The binder covers a face made mostly of strands, where tyrosines lie among acidic side chains, on a peptidase C-terminal archaeal/bacterial domain-containing protein from Vallitalea. The sequence shown may be a single domain of that protein.

Target: MKKILGLILAGSLILSQGMIANAATREYIEDENNDTRATADKYNVYESNTYVYGTVNGYDDTDYFKLVATTSGEMDIDLYFDKASSDIDIDFYVYDSSEDILTKISNCDGSDNYRTNVDENDYVYVRVDYDGGNLAEPYELCFDMD

Starting antibody Fv: VH: QVQLQESGPGLVKPSETLSLTCTVSGFLNTLVNIHWVRQAPGKGLEWLGVIYSGGEVSYNTPFTSRLTISVDTSKNQFSLKLSSVTAADTAVYYCARSLVGYMDHWGQGTLVTVSS VL: EIVLTQSPDFQSVTPKEKVTITCRASQSIDKNLHWYQQKPDQSPKLLIKHGKHSVSGIPSRFSGSGSGTDFTLTINSLEAEDAATYYCQQGYTKSTTFGQGTKLEIK

In silico complex, binder last:
Amino acid sequence: MKKILGLILAGSLILSQGMIANAATREYIEDENNDTRATADKYNVYESNTYVYGTVNGYDDTDYFKLVATTSGEMDIDLYFDKASSDIDIDFYVYDSSEDILTKISNCDGSDNYRTNVDENDYVYVRVDYDGGNLAEPYELCFDMD
Amino acid sequence: QVQLQESGPGLVKPSETLSLTCTVSGFLNTLVNIHWVRQAPGKGLEWLGVIYSGGEVSYNTPFTSRLTISVDTSKNQFSLKLSSVTAADTAVYYCARSLVGYMDHWGQGTLVTVSS
Amino acid sequence: EIVLTQSPDFQSVTPKEKVTITCRASQSIDKNLHWYQQKPDQSPKLLIKHGKHSVSGIPSRFSGSGSGTDFTLTINSLEAEDAATYYCQQGYTKSTTFGQGTKLEIK
Repeated sequence: MKKILGLILAGSLILSQGMIANAATREYIEDENNDTRATADKYNVYESNTYVYGTVNGYDDTDYFKLVATTSGEMDIDLYFDKASSDIDIDFYVYDSSEDILTKISNCDGSDNYRTNVDENDYVYVRVDYDGGNLAEPYELCFDMD
Repeated sequence: QVQLQESGPGLVKPSETLSLTCTVSGFLNTLVNIHWVRQAPGKGLEWLGVIYSGGEVSYNTPFTSRLTISVDTSKNQFSLKLSSVTAADTAVYYCARSLVGYMDHWGQGTLVTVSS
Repeated sequence: EIVLTQSPDFQSVTPKEKVTITCRASQSIDKNLHWYQQKPDQSPKLLIKHGKHSVSGIPSRFSGSGSGTDFTLTINSLEAEDAATYYCQQGYTKSTTFGQGTKLEIK
């Protein structure tokens, strides 16, 4: 069960114009019921940045995201969090649309990246896991297409 | 939308305690961190401390003996108290919100002058 | 404590020119460096986060680069309204710090 909740960043609500690459940055708050790939929060990935803000903790320890490419190219996925101590153990996974693992980064350092080529309308799954500590840890997931 | 507003007396006498409140409104959710930052006239930004959403506080080292940061979560009100002030504590005081180490929303700031 | 040292302290610049401001951290902070603009009598405003990532509402002429210890803020075609003081800030540790500031003036 997700414990978060209700984190709303800045009150920004960005209703995107699709593929218009400009200075606008899309910002969202993750849906708290995303503990499985089937319940993953779904986002389209554009050439401009999208930011998703979420949390993990020892009670709600897994978030899944489904990232759908809006154009063919290299999908760039960044995970940011404030690594305040070595007790915080956040893992970062990416799976392709066949659910084969593309990467696993264990015990992330608070500035972690993965890039992969994705065809237009194909997708990847991203999983953020928390394995350690007892406080909620906010994170920021950022993604775009090159 | 998120708004932060500092309030408190603009004039404080030397040796007394400076006391400010930051009221956060617009949308408030449980997982925000609130920083206090000050700026002496004509000088740079000086970080004072942070209160994390879970209640933990961290202070800038020079201020650890004089500074108290606290929160009333039922009112979304954050407090700063700086004891034993001198003229060197004259500054504009800001509160600012962060999630992932950067401060994306700032209050307007309030000038506090320490003078007899 | 992580010390951030900006360069230059002050720069007088011509409109439409490219401006570069640097920030050096006393130890690696990975990508945990953020840039702020402060105009006279205003609150600081976030320009760039995580070294290079854009912020909503910020003109595209502002860009950031770097990681580790050396970071750069670039203004690719200076406008008159960009006259301000610029600060870097590290978010790598709980005890965050600011650089000393870089003041830009328009010639």

Every structure and binding effect here is a computed prediction, with no experimental measurement behind it. Numbering is sequential along each chain rather than by an antibody scheme. Binder residues are labelled heavy or light, and all others belong to the target.

At the start, heavy Val100 in CDR-H3 rests against Tyr80, Phe81 and Tyr139. The target's Glu140 forms a salt bridge with light Lys49 in the framework and hydrogen bonds with heavy Tyr102 and light His50. Light His53 in CDR-L2 lies against Tyr51, Tyr80 and Cys142.

The first mutant has serine in place of heavy Thr30, isoleucine in place of heavy Leu99, histidine in place of heavy Tyr102 and methionine in place of light Lys31. It comes out about level in the prediction, so the start remains the running best. Heavy Ile99 settles against Tyr53 and Pro138, and light Met31 makes a backbone hydrogen bond with Ser111, but heavy His102 lacks the tyrosine's bond to Glu140. Heavy position 30 has no lasting contact either way. Gains and losses may cancel.

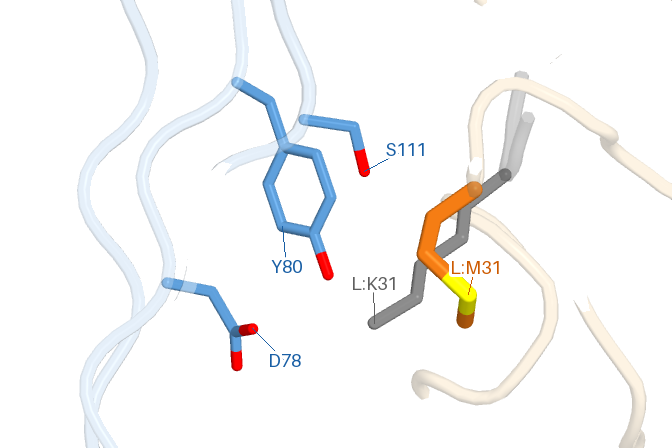
Methionine in place of light Lys31 near target Asp78, Tyr80 and Ser111, with the old side chain gray, the new one orange and the target's residues blue. Here and below, any dashes link polar atoms that lie close in one sampled model; the discussion ignores those that don't recur across predictions.

With proline in place of light Ser54 and lysine in place of light Tyr92, the modelled interface improves, and this becomes the running best. The proline in CDR-L2 gives up a hydrogen bond to Thr25 and only grazes Tyr51. In CDR-L3, faint contact with Lys83 gives way to faint contact with Ala84 and Asp109. The binder also moves, bringing heavy Tyr52 onto Ser85. Positive charge near Asp109 may help, but the contacts offer no clear explanation.

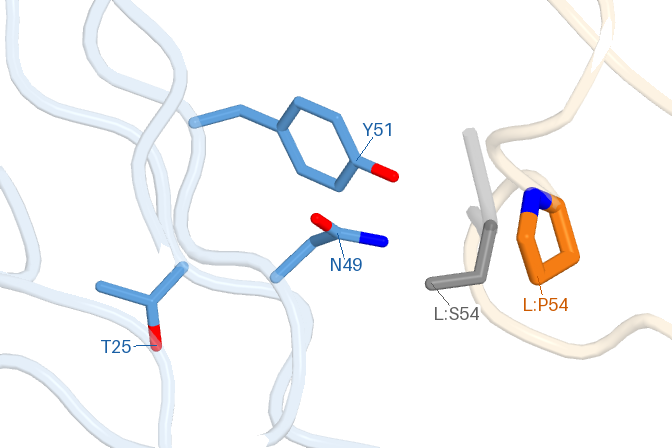
Proline in place of light Ser54, beside target Thr25, Asn49 and Tyr51.

Next come alanine in place of light Pro54, lysine in place of light Ser56, and serine in place of both light Gly91 and light Thr96. This mutant outperforms the running best in silico, and all four mutations are kept. Where light Ser56 had no stable contact, the lysine lies along Glu27 and makes a backbone hydrogen bond with Tyr51, plausibly anchoring the end of CDR-L2 beside a negative charge. Light Ala54 and light Ser91 only skim the target and light Ser96 stays clear, though no mutation is tested alone.

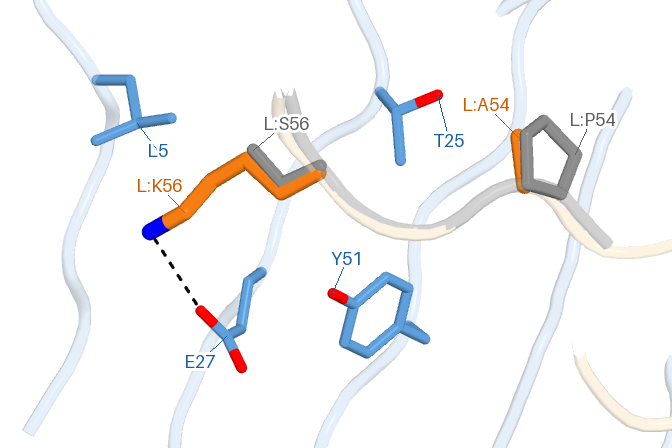
Lysine in place of light Ser56 and alanine in place of light Pro54 near target Thr25, Glu27 and Tyr51, with the old binder overlaid on the new pose.

Serine in place of heavy Asn29 with glutamine in place of heavy Val100 gives a large predicted loss and is dropped. Heavy position 29 has no lasting contact before or after. The valine sat against Tyr80, Phe81, Tyr139 and Glu140, whereas glutamine loses both tyrosines and makes backbone-mediated hydrogen bonds with Glu137 and Pro138. Light Lys31 also leaves Tyr80. This aromatic patch probably prefers a compact hydrophobic side chain to an amide that is costly to bury.

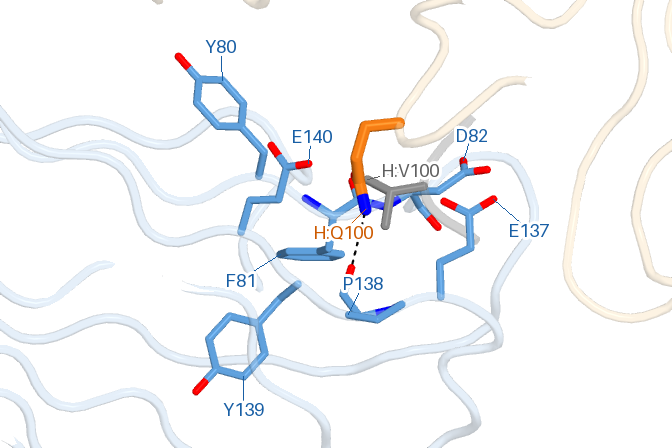
Glutamine in place of heavy Val100, among target Tyr80, Phe81, Glu137, Pro138, Tyr139 and Glu140.

A mutant with methionine in place of light Lys31 and serine in place of light Ala54 comes out behind in the prediction. The CDR-L1 lysine paired with Asp78 and leaned on Tyr80, while uncharged methionine merely brushes Tyr80 and Ser111. Heavy Tyr102 also loses its bond to Tyr53. Light position 54 is peripheral with either residue, so the missing salt bridge is the likelier cause.

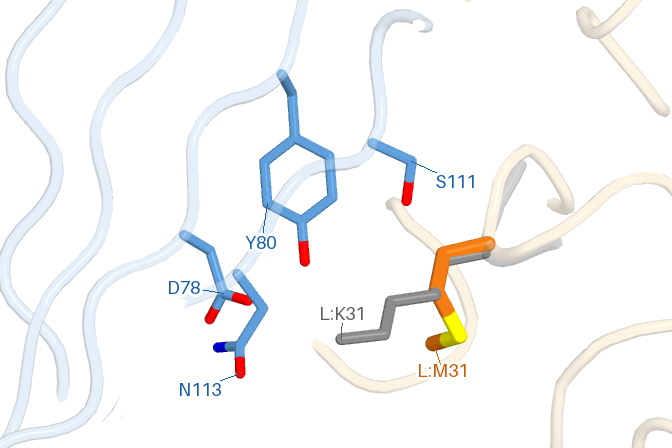
Methionine in place of light Lys31, facing target Asp78, Tyr80, Ser111 and Asn113.

With aspartate in place of heavy Leu99 and lysine in place of heavy Gly101, the modelled interface deteriorates sharply. The leucine's packing against Tyr53 and Pro138 disappears, and neither new charge in CDR-H3 finds a firm partner. The aspartate sits near Asp82, where repulsion is plausible. The displaced binder gains a salt bridge from light Lys31 to Asp76 but loses the hydrogen bond from light His53 to Tyr80.

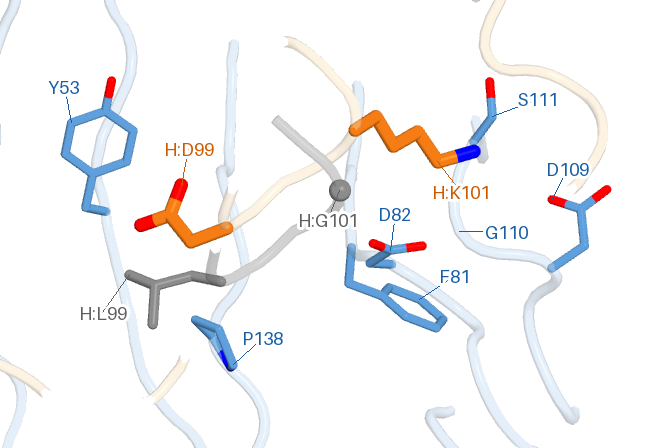
Lysine in place of heavy Gly101 and aspartate in place of heavy Leu99, near target Tyr53, Phe81, Asp82, Asp109 and Pro138.

Isoleucine in place of heavy Leu99 and histidine in place of heavy Tyr102, now tried as a pair, bring a predicted gain and a new running best. Isoleucine keeps the contact with Tyr53 and Pro138. Histidine keeps the hydrogen bond to Tyr53 but releases Glu140. The pose holds, while light Lys52 gains a salt bridge to Asp78 and light His53 closes against the same residue. The benefit may therefore be indirect. In the first mutant, the accompanying mutations or the different background may have masked it.

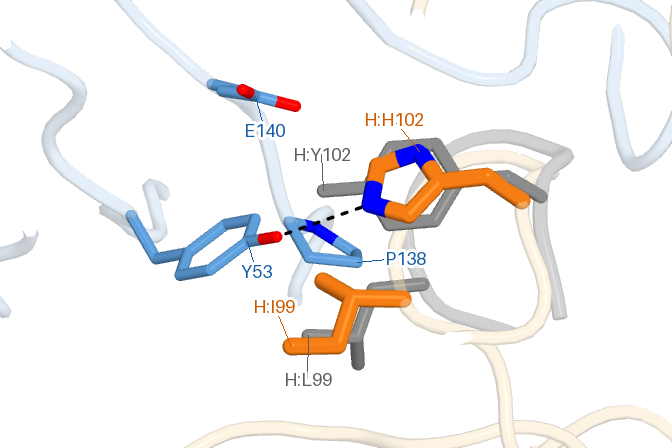
Isoleucine in place of heavy Leu99 and histidine in place of heavy Tyr102, with target Tyr53, Pro138 and Glu140.

Another mutant combines arginine in place of heavy Glu56, valine in place of heavy Ile99, arginine in place of light Lys92 and leucine in place of light Lys94. The prediction is essentially unchanged, and the running best stays. From formerly marginal positions, heavy Arg56 bonds to the backbone of Ser85 and light Arg92 pairs with Asp109. The valine and leucine preserve their predecessors' contacts. Light Lys52 loses Asp78, which may offset the additions.

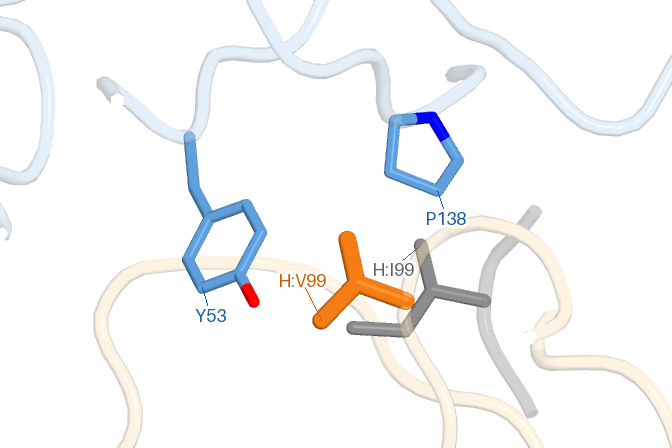
Valine in place of heavy Ile99, next to target Tyr53 and Pro138.

Leucine in place of heavy Asn29, tryptophan in place of heavy Tyr52, alanine in place of light Val55 and serine in place of light Lys56 together underperform by a wide margin in silico. In the running best, heavy Asn29 in CDR-H1 now touches the target's Ile29, and leucine loses that contact. Light Ser56 loses the hold on Glu27 and Tyr51, light Ala55 falls out of reach, and heavy His102 lets go of Tyr53. The tryptophan adds contact with Asp82, apparently too little to compensate.

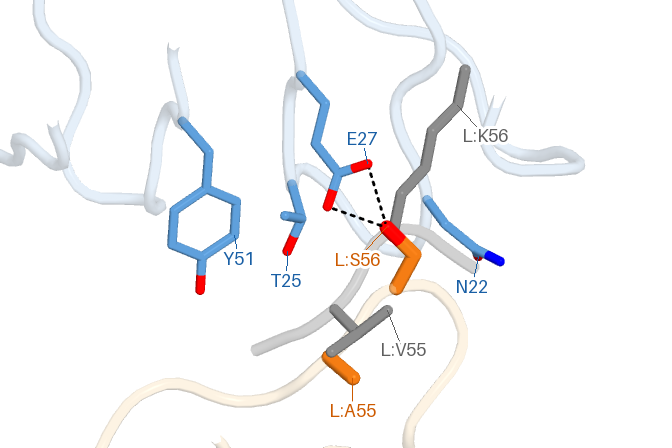
Serine in place of light Lys56 and alanine in place of light Val55, near target Asn22, Thr25, Glu27 and Tyr51.

Putting alanine in place of light Lys52 and valine in place of light Lys56 produces a predicted loss. Alanine removes an unfavorable approach to Arg115, but also the salt bridges to Asp76 and Asp78. Valine touches Thr25 and Glu27 without the backbone bond to Tyr51. Stripping positive charge from CDR-L2 probably suits this acidic surface poorly, although the two effects cannot be separated.

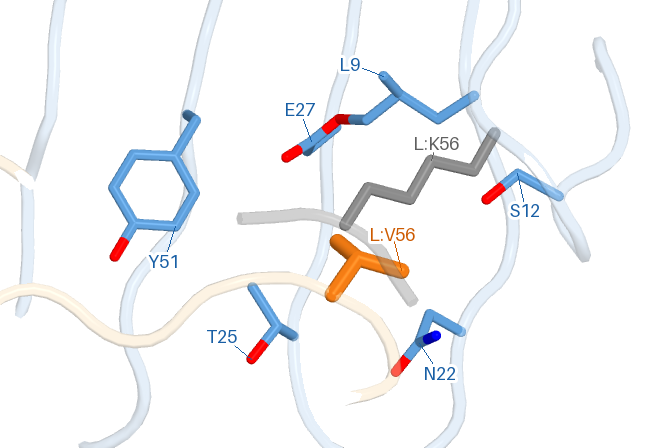
Valine in place of light Lys56, with target Asn22, Thr25, Glu27 and Tyr51.

A mutant with tyrosine in place of heavy His102 and serine in place of each of heavy Asn29, light Ala54 and light Lys56 comes out far behind in the prediction. The tyrosine regains Glu140, and light Ser54 trades a backbone bond with Asn49 for bonds with Thr25 and Tyr51. However, heavy Ser29 and light Ser56 both disengage, and light Lys52 and light His53 lose their bonds to Asp78. The new hydrogen bonds seem unable to replace those anchors.

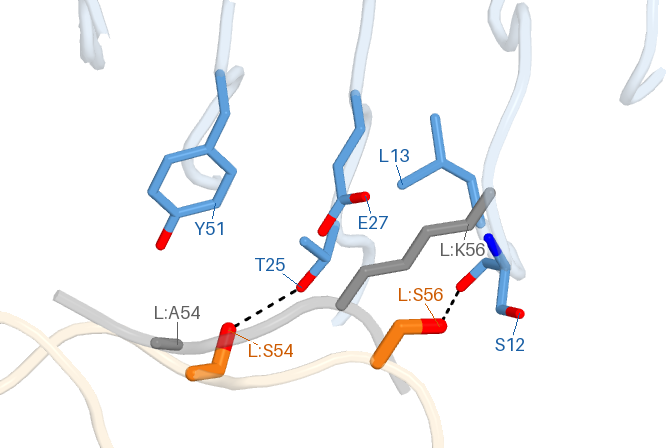
Serine in place of both light Lys56 and light Ala54, near target Thr25, Glu27 and Tyr51.

Lysine in place of heavy Asn33 with tyrosine in place of light Ala54 roughly ties the running best in silico and is not kept. The asparagine hardly reached Asp82, whereas lysine forms salt bridges with it and Glu137. Meanwhile, the bulky tyrosine loses the backbone bond to Asn49, and light Lys52 parts from Asp78. A useful charge in CDR-H1 could be balanced by a poorer fit in CDR-L2.

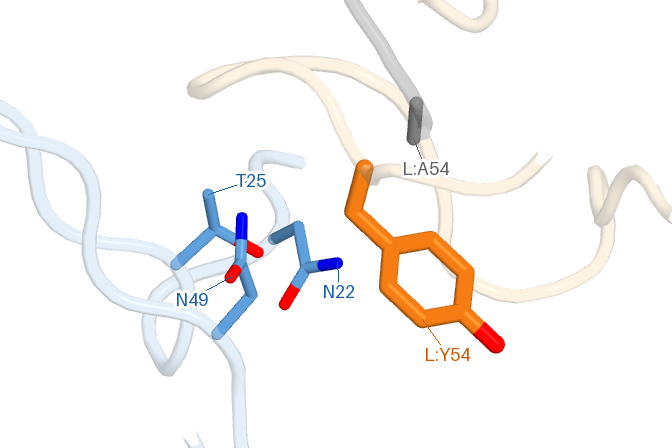
Tyrosine in place of light Ala54, beside target Asn22, Thr25 and Asn49.

With asparagine in place of light Val55 and isoleucine in place of light Lys92, the modelled interface fares about the same, so neither is carried forward. Asparagine turns a glancing contact with Tyr51 into a hydrogen bond. Isoleucine loses a faint touch on Ala84, and heavy Tyr52 leaves Ser85. These look like small trades at the rim.

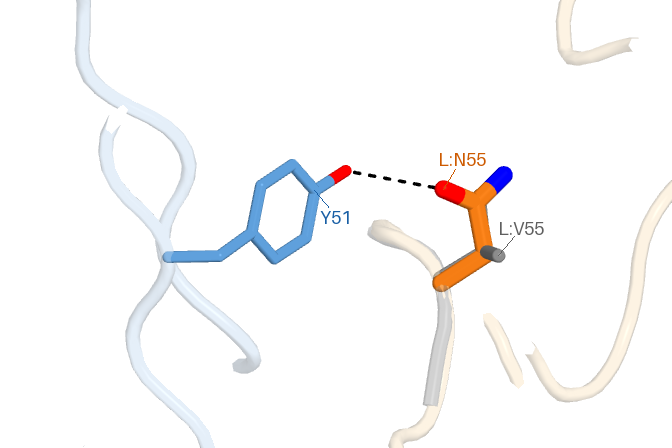
Asparagine in place of light Val55, beside target Tyr51.

Isoleucine in place of heavy Asn29, alanine in place of light Val55, serine in place of light Lys56 and tyrosine in place of light Lys92 add up to a large predicted loss. Light positions 55 and 92 had little contact to lose. Heavy position 29 again leaves the target's Ile29, and light position 56 loses its grip on Glu27 and Tyr51. Heavy Leu31 comes off Ala136 and Pro138, and heavy His102 off Tyr53, suggesting a broader loosening.

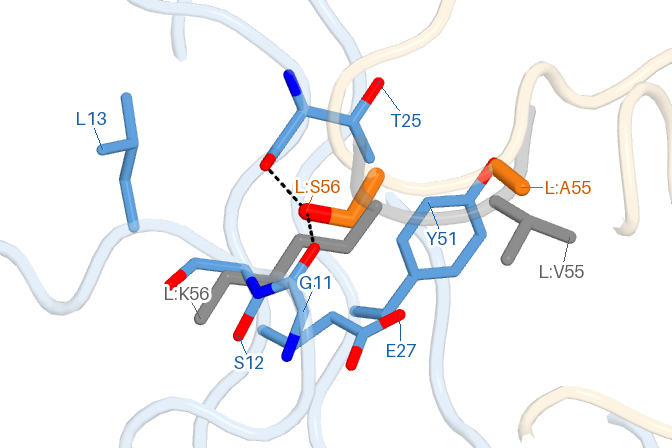
Serine in place of light Lys56 and alanine in place of light Val55, with target Ser12, Thr25, Glu27 and Tyr51.

Phenylalanine in place of heavy Ile99 with tyrosine in place of light His50 underperforms heavily in silico. Phenylalanine retains Tyr53 and Pro138 and reaches Glu140. The tyrosine stays against Tyr80 but lacks the histidine's hydrogen bond to Glu140. As the binder resettles, heavy His102 switches from Tyr53 to Glu140 and light Lys52 loses Asp78. The larger rings may crowd the polar network around Glu140.

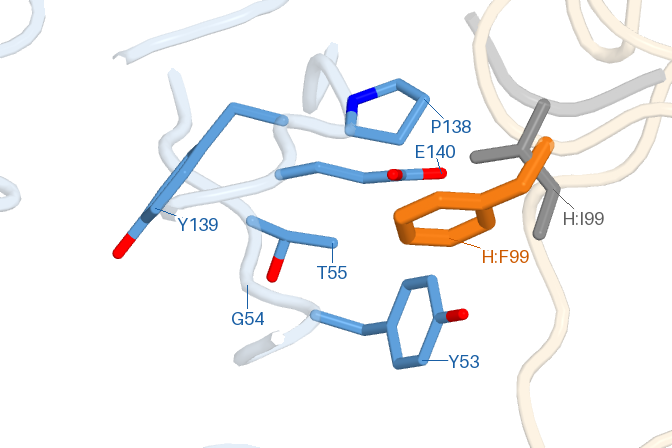
Phenylalanine in place of heavy Ile99, among target Tyr53, Thr55, Pro138, Tyr139 and Glu140.

Given glutamine in place of heavy Tyr52 and tyrosine in place of light His53, the modelled interface deteriorates. The glutamine in CDR-H2 still meets Ser85. Light Tyr53 covers the same residues as the histidine and still bonds to Asp78, but the hydrogen bonds to Asn49 and Tyr80 go, as does the bridge from light Lys52 to Asp78. Histidine's smaller ring and its two nitrogens probably fit this polar site better.

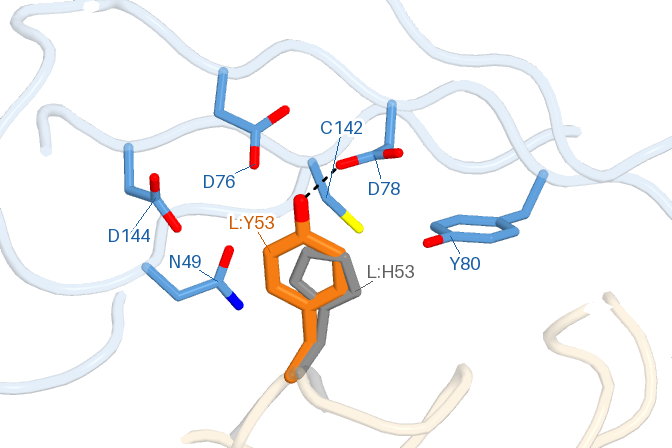
Tyrosine in place of light His53, among target Asn49, Asp76, Asp78, Tyr80 and Cys142.

The best design overall is the seventh mutant, which comes out far ahead of the start in the prediction and has a confidently modelled interface. It carries heavy Ile99 and heavy His102, together with light Ala54, light Lys56, light Ser91, light Lys92 and light Ser96.

Final design: VH: QVQLQESGPGLVKPSETLSLTCTVSGFLNTLVNIHWVRQAPGKGLEWLGVIYSGGEVSYNTPFTSRLTISVDTSKNQFSLKLSSVTAADTAVYYCARSIVGHMDHWGQGTLVTVSS VL: EIVLTQSPDFQSVTPKEKVTITCRASQSIDKNLHWYQQKPDQSPKLLIKHGKHAVKGIPSRFSGSGSGTDFTLTINSLEAEDAATYYCQQSKTKSSTFGQGTKLEIK

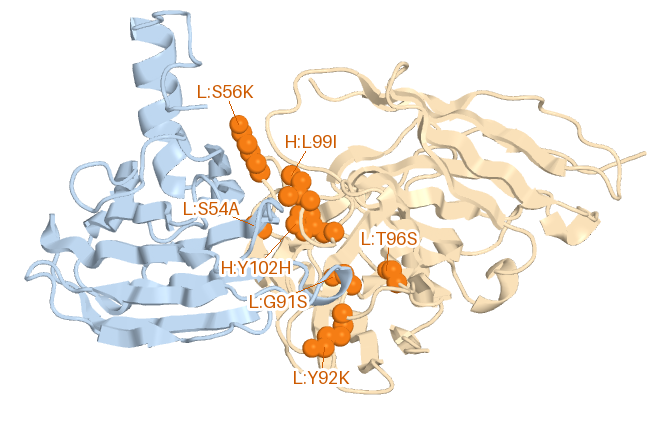
The whole final complex, with the target pale blue, the binder pale orange and the side chains that differ from the start shown as orange spheres.

Against this target, the predictions favor moderately sized aliphatic side chains in CDR-H3, with heavy Ile99 on Tyr53 and Pro138 and heavy Val100 on Phe81 and Tyr139. Beside them, heavy His102 gives Tyr53 a hydrogen-bonding partner. On the light chain, they favor lysines facing acids: light Lys31 at Asp78, light Lys49 at Glu140, light Lys52 at Asp76 and Asp78, and light Lys56 along Glu27. Light His50 and light His53 combine ring packing with hydrogen bonds around Tyr80. Heavy Asn29 is worth keeping too, although its contribution is never isolated, and the largest losses involving light Lys56 all change it as well.

The predictions disfavor mutants that put charged, polar or bulky side chains at heavy positions 99 to 101, swap the CDR-L2 histidines for tyrosines, or remove the lysines engaged with Asp78 and Glu27. Because these mutations come in groups, each warning is an inference. Light positions 54, 92 and 94 appear more tolerant, but extra salt bridges at the rim bring no predicted gain in the mutants where existing CDR-L2 contacts slip.